An exposed tryptophan, arginines and scattered small aliphatic groups pose an awkward chemical problem: a binder has to cover the greasy parts without stranding charges or backbone groups away from water. That was the surface on offer on a predicted SPP1 family phage head-tail adaptor from Breoghania.

Target sequence: MTRISDLATRLTVQRPVITDDGAGGAVTSFEPAGAIWGAVMVRGMAERFSDERLDGVVTHRIRLRAPSQVAGGWRLIKGARVFRVLAASDPDDRGRWLDLLAEEEGL

Starting minibinder, 68 residues: SEEEEKLDKEFLKQNLSDIIEVIRIMGYSEKFVKKYKKLKADPTKTADEIGEEAEKIKKELEKFIASQ

In silico complex, binder last:
Amino acid sequence: MTRISDLATRLTVQRPVITDDGAGGAVTSFEPAGAIWGAVMVRGMAERFSDERLDGVVTHRIRLRAPSQVAGGWRLIKGARVFRVLAASDPDDRGRWLDLLAEEEGL
Amino acid sequence: SEEEEKLDKEFLKQNLSDIIEVIRIMGYSEKFVKKYKKLKADPTKTADEIGEEAEKIKKELEKFIASQ
Repeated sequence: MTRISDLATRLTVQRPVITDDGAGGAVTSFEPAGAIWGAVMVRGMAERFSDERLDGVVTHRIRLRAPSQVAGGWRLIKGARVFRVLAASDPDDRGRWLDLLAEEEGL
Repeated sequence: SEEEEKLDKEFLKQNLSDIIEVIRIMGYSEKFVKKYKKLKADPTKTADEIGEEAEKIKKELEKFIASQ
């Protein structure tokens, strides 16, 4: 209840790499893509039960210093925490930061 | 680079302002506001040093809150 946002944190960046699996499908793996300063915001209190058909997935808003190539499909790492990026946008069109919607693995 | 360092520091200092605002809204101890303000105002720190110190203050604050 008392956790506060990580508004000054160093995040390791991983880029998705798509390779042919030899059977008509594809395998996604990840390669290092450096590190960047970010802010991981505390998940809102709004419930994550938006789809009782399937998922109680916890999402986070993450802000990265611009410029950044991070996009949907990329991963961000903080210690043991892994964030899978769902979407990215520049919310005020000023080029100051990039807002991400991300899901945390293992939650 | 020097340009990236400047951008990193600007980003971090804005985030410190946001942290200070949260602490005040939530009614946590003013001691932590003072610590974050001092960090924001220190011209001698690199972005890495700002990040390290901010993490220490955050952990201190979390321990303080948990001990109540």

The binder's first helix lay across the target's W37, R65 and L7, while its third reached W37 and I4. All structures were predictions, and every outcome came from comparing modelled interfaces, with nothing measured. Each design mutated the best binder so far, the incumbent.

Swapping in L to I at position 7, L to M at 12, A to E at 47 and L to V at 61 was predicted to leave a much weaker binder. The original side chains had rested against the target's R65, A8, W37 and I4. The variant could not be placed reliably, and no single mutation could be blamed.

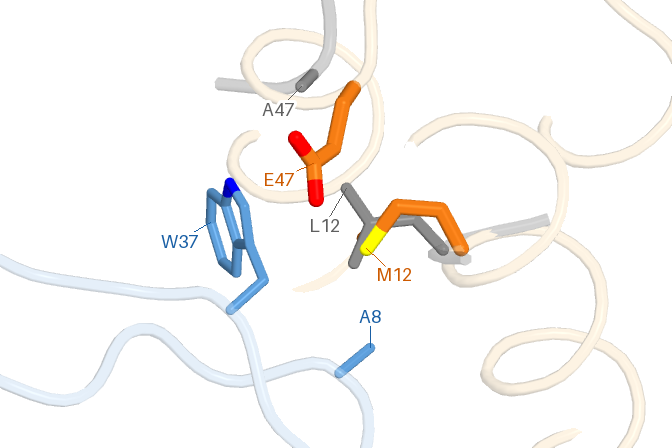
L to M at 12 and A to E at 47 beside target A8 and W37, with old side chains gray, new ones orange and target residues blue. Throughout, dashed lines are the polar contacts of just the one model drawn; the text counts only contacts that most of the models share.

F to I at position 11 with K to R at 58 shifted predicted binding sharply for the worse. Binder F11 had lain against target W37, G38 and R63 through R65, and K58 against I4 and D6. No dependable arrangement emerged; isoleucine perhaps could not replace the flat ring, though the arginine may have contributed.

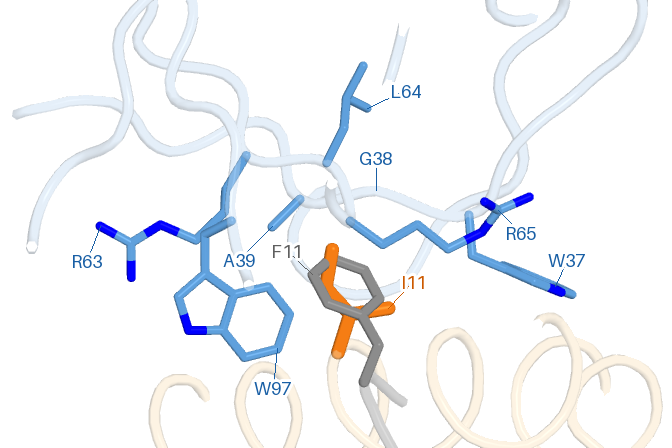
F to I at 11, with target W37, G38 and R63 through R65.

The variant with L to K at position 12 engaged the target far less strongly in the model. Leucine had covered target A8 and W37, and this mutation alone left the docking uncertain, suggesting that a charge suited that nonpolar patch poorly.

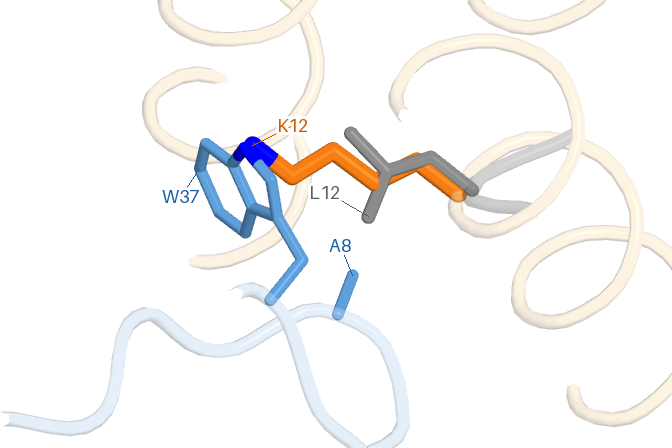
L to K at 12, laid onto the earlier pose beside target A8 and W37.

For N to Q at position 15, the expected effect on affinity was beneficial, and this became the incumbent. Both amides touched target L7 and hydrogen-bonded to its backbone, so the extra methylene may have eased the geometry. The contacts did not explain the gain: binder L7, L12 and A47 actually lost hold of target R65, A8 and W37, respectively.

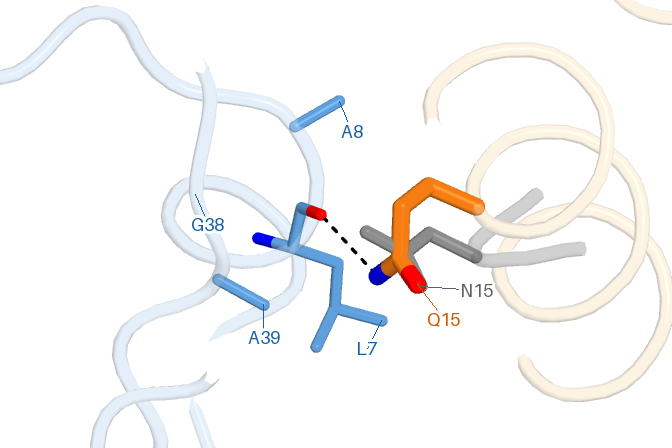
N to Q at 15, near target L7 and A8.

Next came F to Y at position 11 and L to I at 12, giving a far looser predicted binder. In the incumbent both residues met target W37, and F11 also reached W97. An added hydroxyl or a shifted branch might have disturbed that fit, but the model offered no trustworthy complex to inspect.

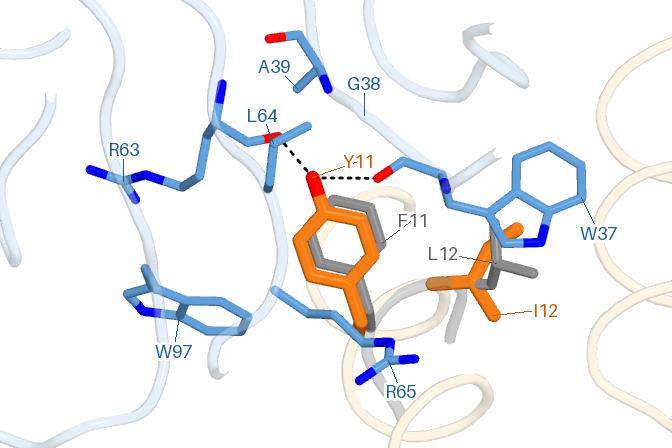
F to Y at 11 and L to I at 12, with target W37, R65 and W97.

Following F to N at position 11, L to V at 12, I to V at 23 and A to Q at 47, the binder was expected to bind much less tightly. Positions 23 and 47 had only grazed target I4 and W37, so lost nonpolar bulk at 11 and 12 was the likelier reason that no clear binding mode remained.

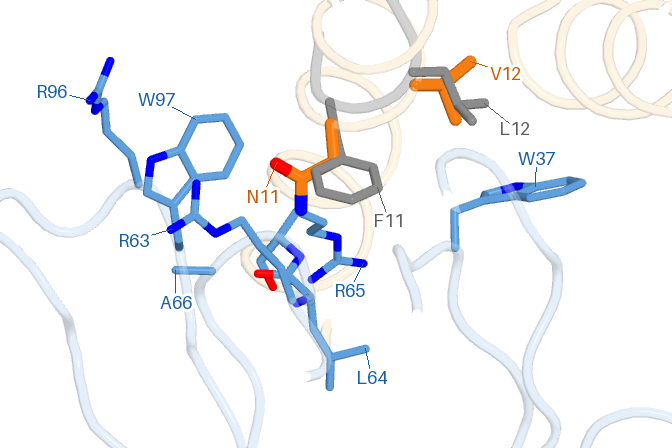
F to N at 11 and L to V at 12, laid onto the earlier pose near target W37, R65 and W97.

Introducing L to V at position 12 and E to P at 55 made for a much weaker predicted binder. Valine still met target W37 and added A8, but position 55 lost its faint touch on K78, and binder Q15 lost its backbone hydrogen bond. Proline may have distorted the third helix, so valine's share was unclear.

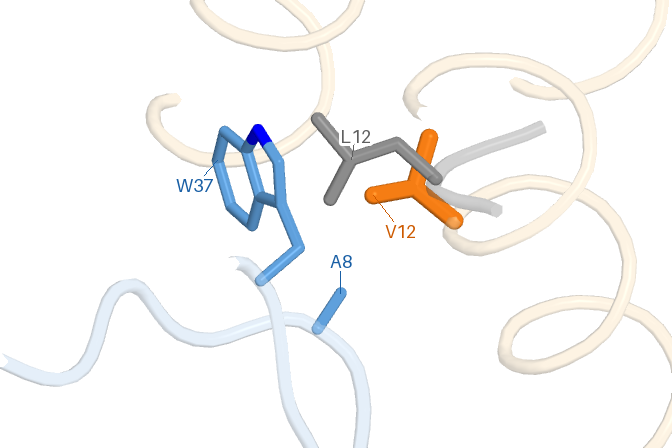
L to V at 12, beside target A8 and W37.

E to A at position 2, E to D at 5, V to I at 22 and S to A at 67, placed together in the incumbent, shifted computed binding favorably and were all carried forward. Only position 22 held a steady contact, with target I4 both before and after. Isoleucine may have filled that space better, but it was never tested alone.

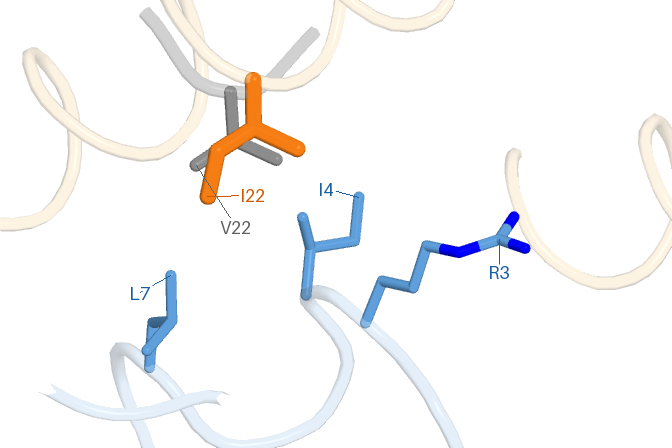
V to I at 22, near target I4 and L7.

The design with K to I at position 40 and E to A at 62 was predicted to engage the target more strongly, and took over as incumbent. Neither new side chain made a lasting contact, although the glutamate had brushed target S5. Elsewhere, binder Q15 moved its contact and backbone hydrogen bond from target L7 to A8, K58 gained I4, and E55 lost a bond to the R10 backbone. The benefit therefore looked indirect.

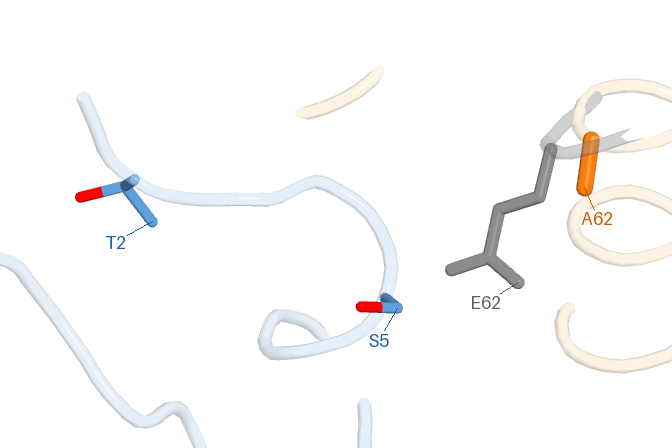
E to A at 62, near target T2 and S5.

The computed effect of A to I at position 47, D to E at 48, G to I at 51 and K to V at 58 was severely detrimental. Binder D48 had hydrogen-bonded to target W37, and K58 to the backbone of L7 and A8, which a valine side chain cannot do. Bulk at 47 and 51 might also have crowded W37. No convincing complex was found.

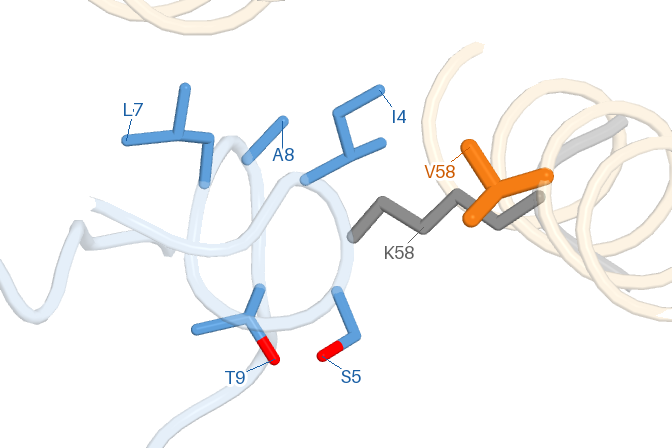
K to V at 58, laid onto the earlier pose near target I4, S5, L7 and A8.

F to D at position 11, evaluated alone, yielded a far looser binder in the prediction, with no settled placement. Even with target R63 and R65 nearby, a small carboxylate apparently could not substitute for a ring lying between the target's tryptophans.

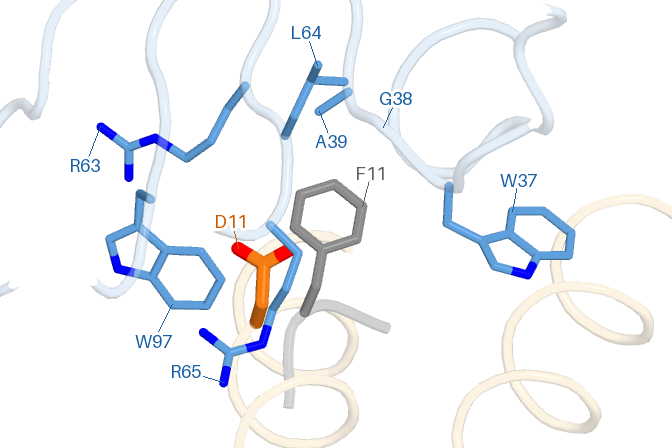
F to D at 11, with target W37, R63, R65 and W97.

After Q to F at position 15 and G to E at 51, binding was predicted to be much less tight. Phenylalanine could not keep glutamine's hydrogen bond to the target A8 backbone, and glutamate added size and charge beside W37. Either could have accounted for the unresolved docking.

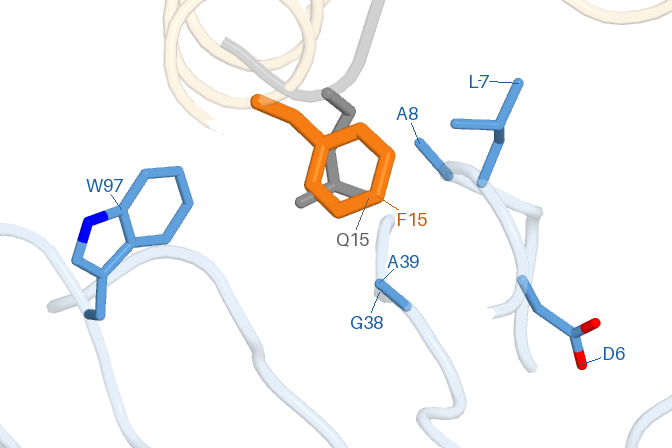
Q to F at 15, near target L7, A8 and A39.

Substituting F to M at position 11, I to F at 19, Y to L at 28 and G to W at 51 was expected to weaken binding greatly. This removed the central ring, enlarged the residue covering target I4 and L7, and altered light contacts with I4 and W37. With no credible complex, the causes were inseparable.

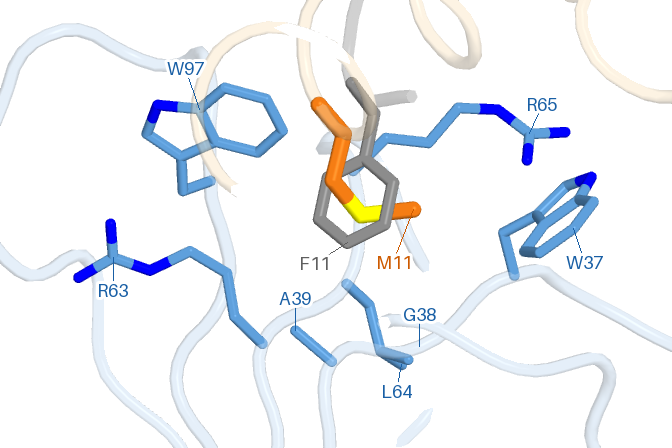
F to M at 11, with target W37, R65 and W97.

Q to F at position 15 with D to N at 48 moved modelled binding steeply downward. Here a complex did form: the new ring touched target D6, A8 and A39, N48 kept the hydrogen bond to W37, and binder E55 gained one to T9. Losing glutamine's bond to the target backbone was a plausible cause, though the lost charge at 48 could also have mattered.

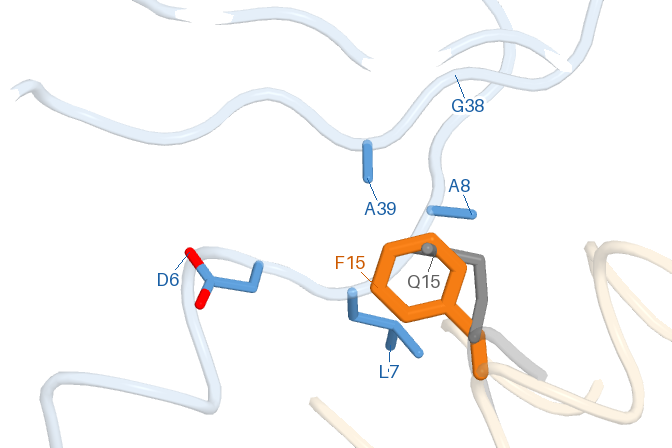
Q to F at 15, beside target D6, A8 and A39.

The variant combining F to K at position 11, L to I at 12, I to L at 22 and E to R at 52 engaged the target far more weakly by prediction, and its position was indeterminate. Lysine probably fitted badly near target R63 and R65, but the residues facing W37 and I4 had changed too.

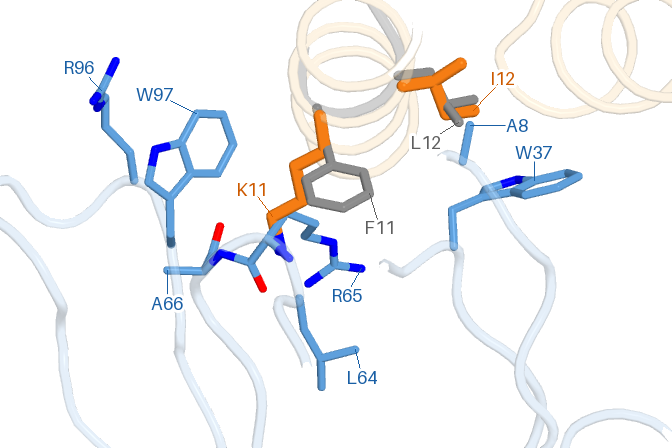
F to K at 11 and L to I at 12, laid onto the earlier pose near target W37, R65 and W97.

From A to E at position 2 and M to K at 26, essentially no effect on affinity was expected, and the incumbent stayed. Position 2 remained off the interface, while lysine gave up methionine's contact with target M1, which therefore seemed dispensable.

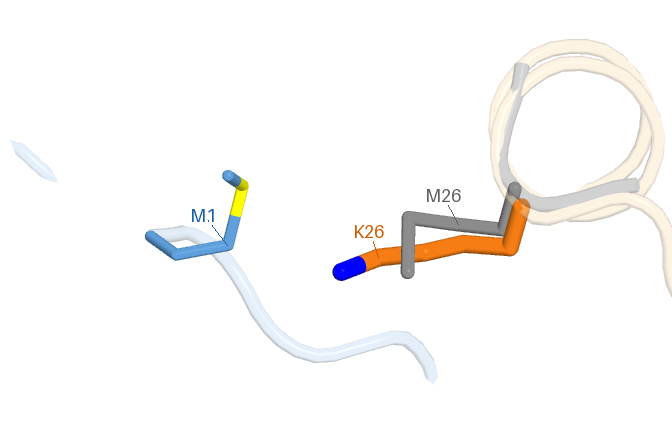
M to K at 26, beside target M1.

With F to W at position 11, Q to A at 14, G to A at 51 and E to R at 52, the result was a much looser predicted binder that could not be docked with confidence. The indole may have been too large for phenylalanine's place, but alanine also removed the glutamine that had leaned on target W97, and both other mutations bordered W37.

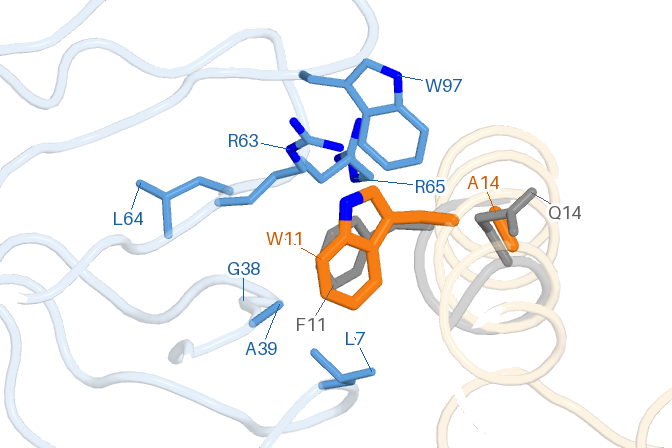
F to W at 11 and Q to A at 14, with target R63, R65 and W97.

The best design was thus the incumbent completed by the mutations at 40 and 62, retaining the earlier ones at 2, 5, 15, 22 and 67. Its interface was confidently modelled, and it was predicted to bind far better than the start.

Its sequence: SAEEDKLDKEFLKQQLSDIIEIIRIMGYSEKFVKKYKKLIADPTKTADEIGEEAEKIKKELAKFIAAQ

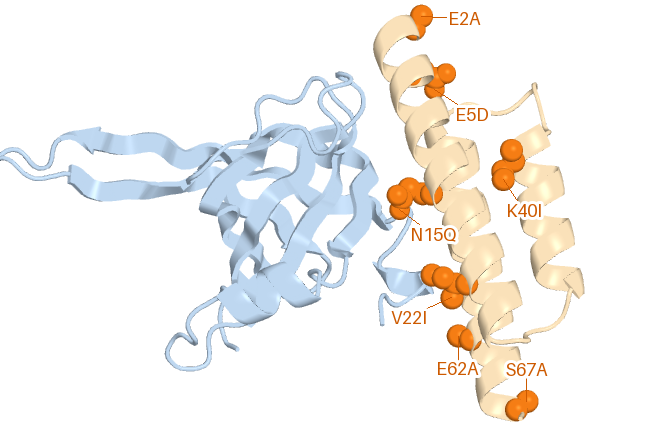
The final complex, with the target pale blue, the binder pale orange and side chains differing from the start as orange spheres.

The predictions favored a nonpolar center: phenylalanine at binder position 11, among target W37, R65 and W97, and leucine at 12, over A8 and W37. Every design altering either fared much worse, though only the charged replacements D11 and K12 were tested alone. At 15 they favored glutamine, hydrogen-bonding to the target backbone. Around this center, binder D8 paired with target R65, D48 bonded to W37, K58 reached the L7 and A8 backbone, and aliphatic I19, I22 and L61 covered I4. On these models, the things to avoid were charge at 11 or 12 and, less certainly, a ring at 15, proline at 55 and any enlargement of G51 beside the target's W37.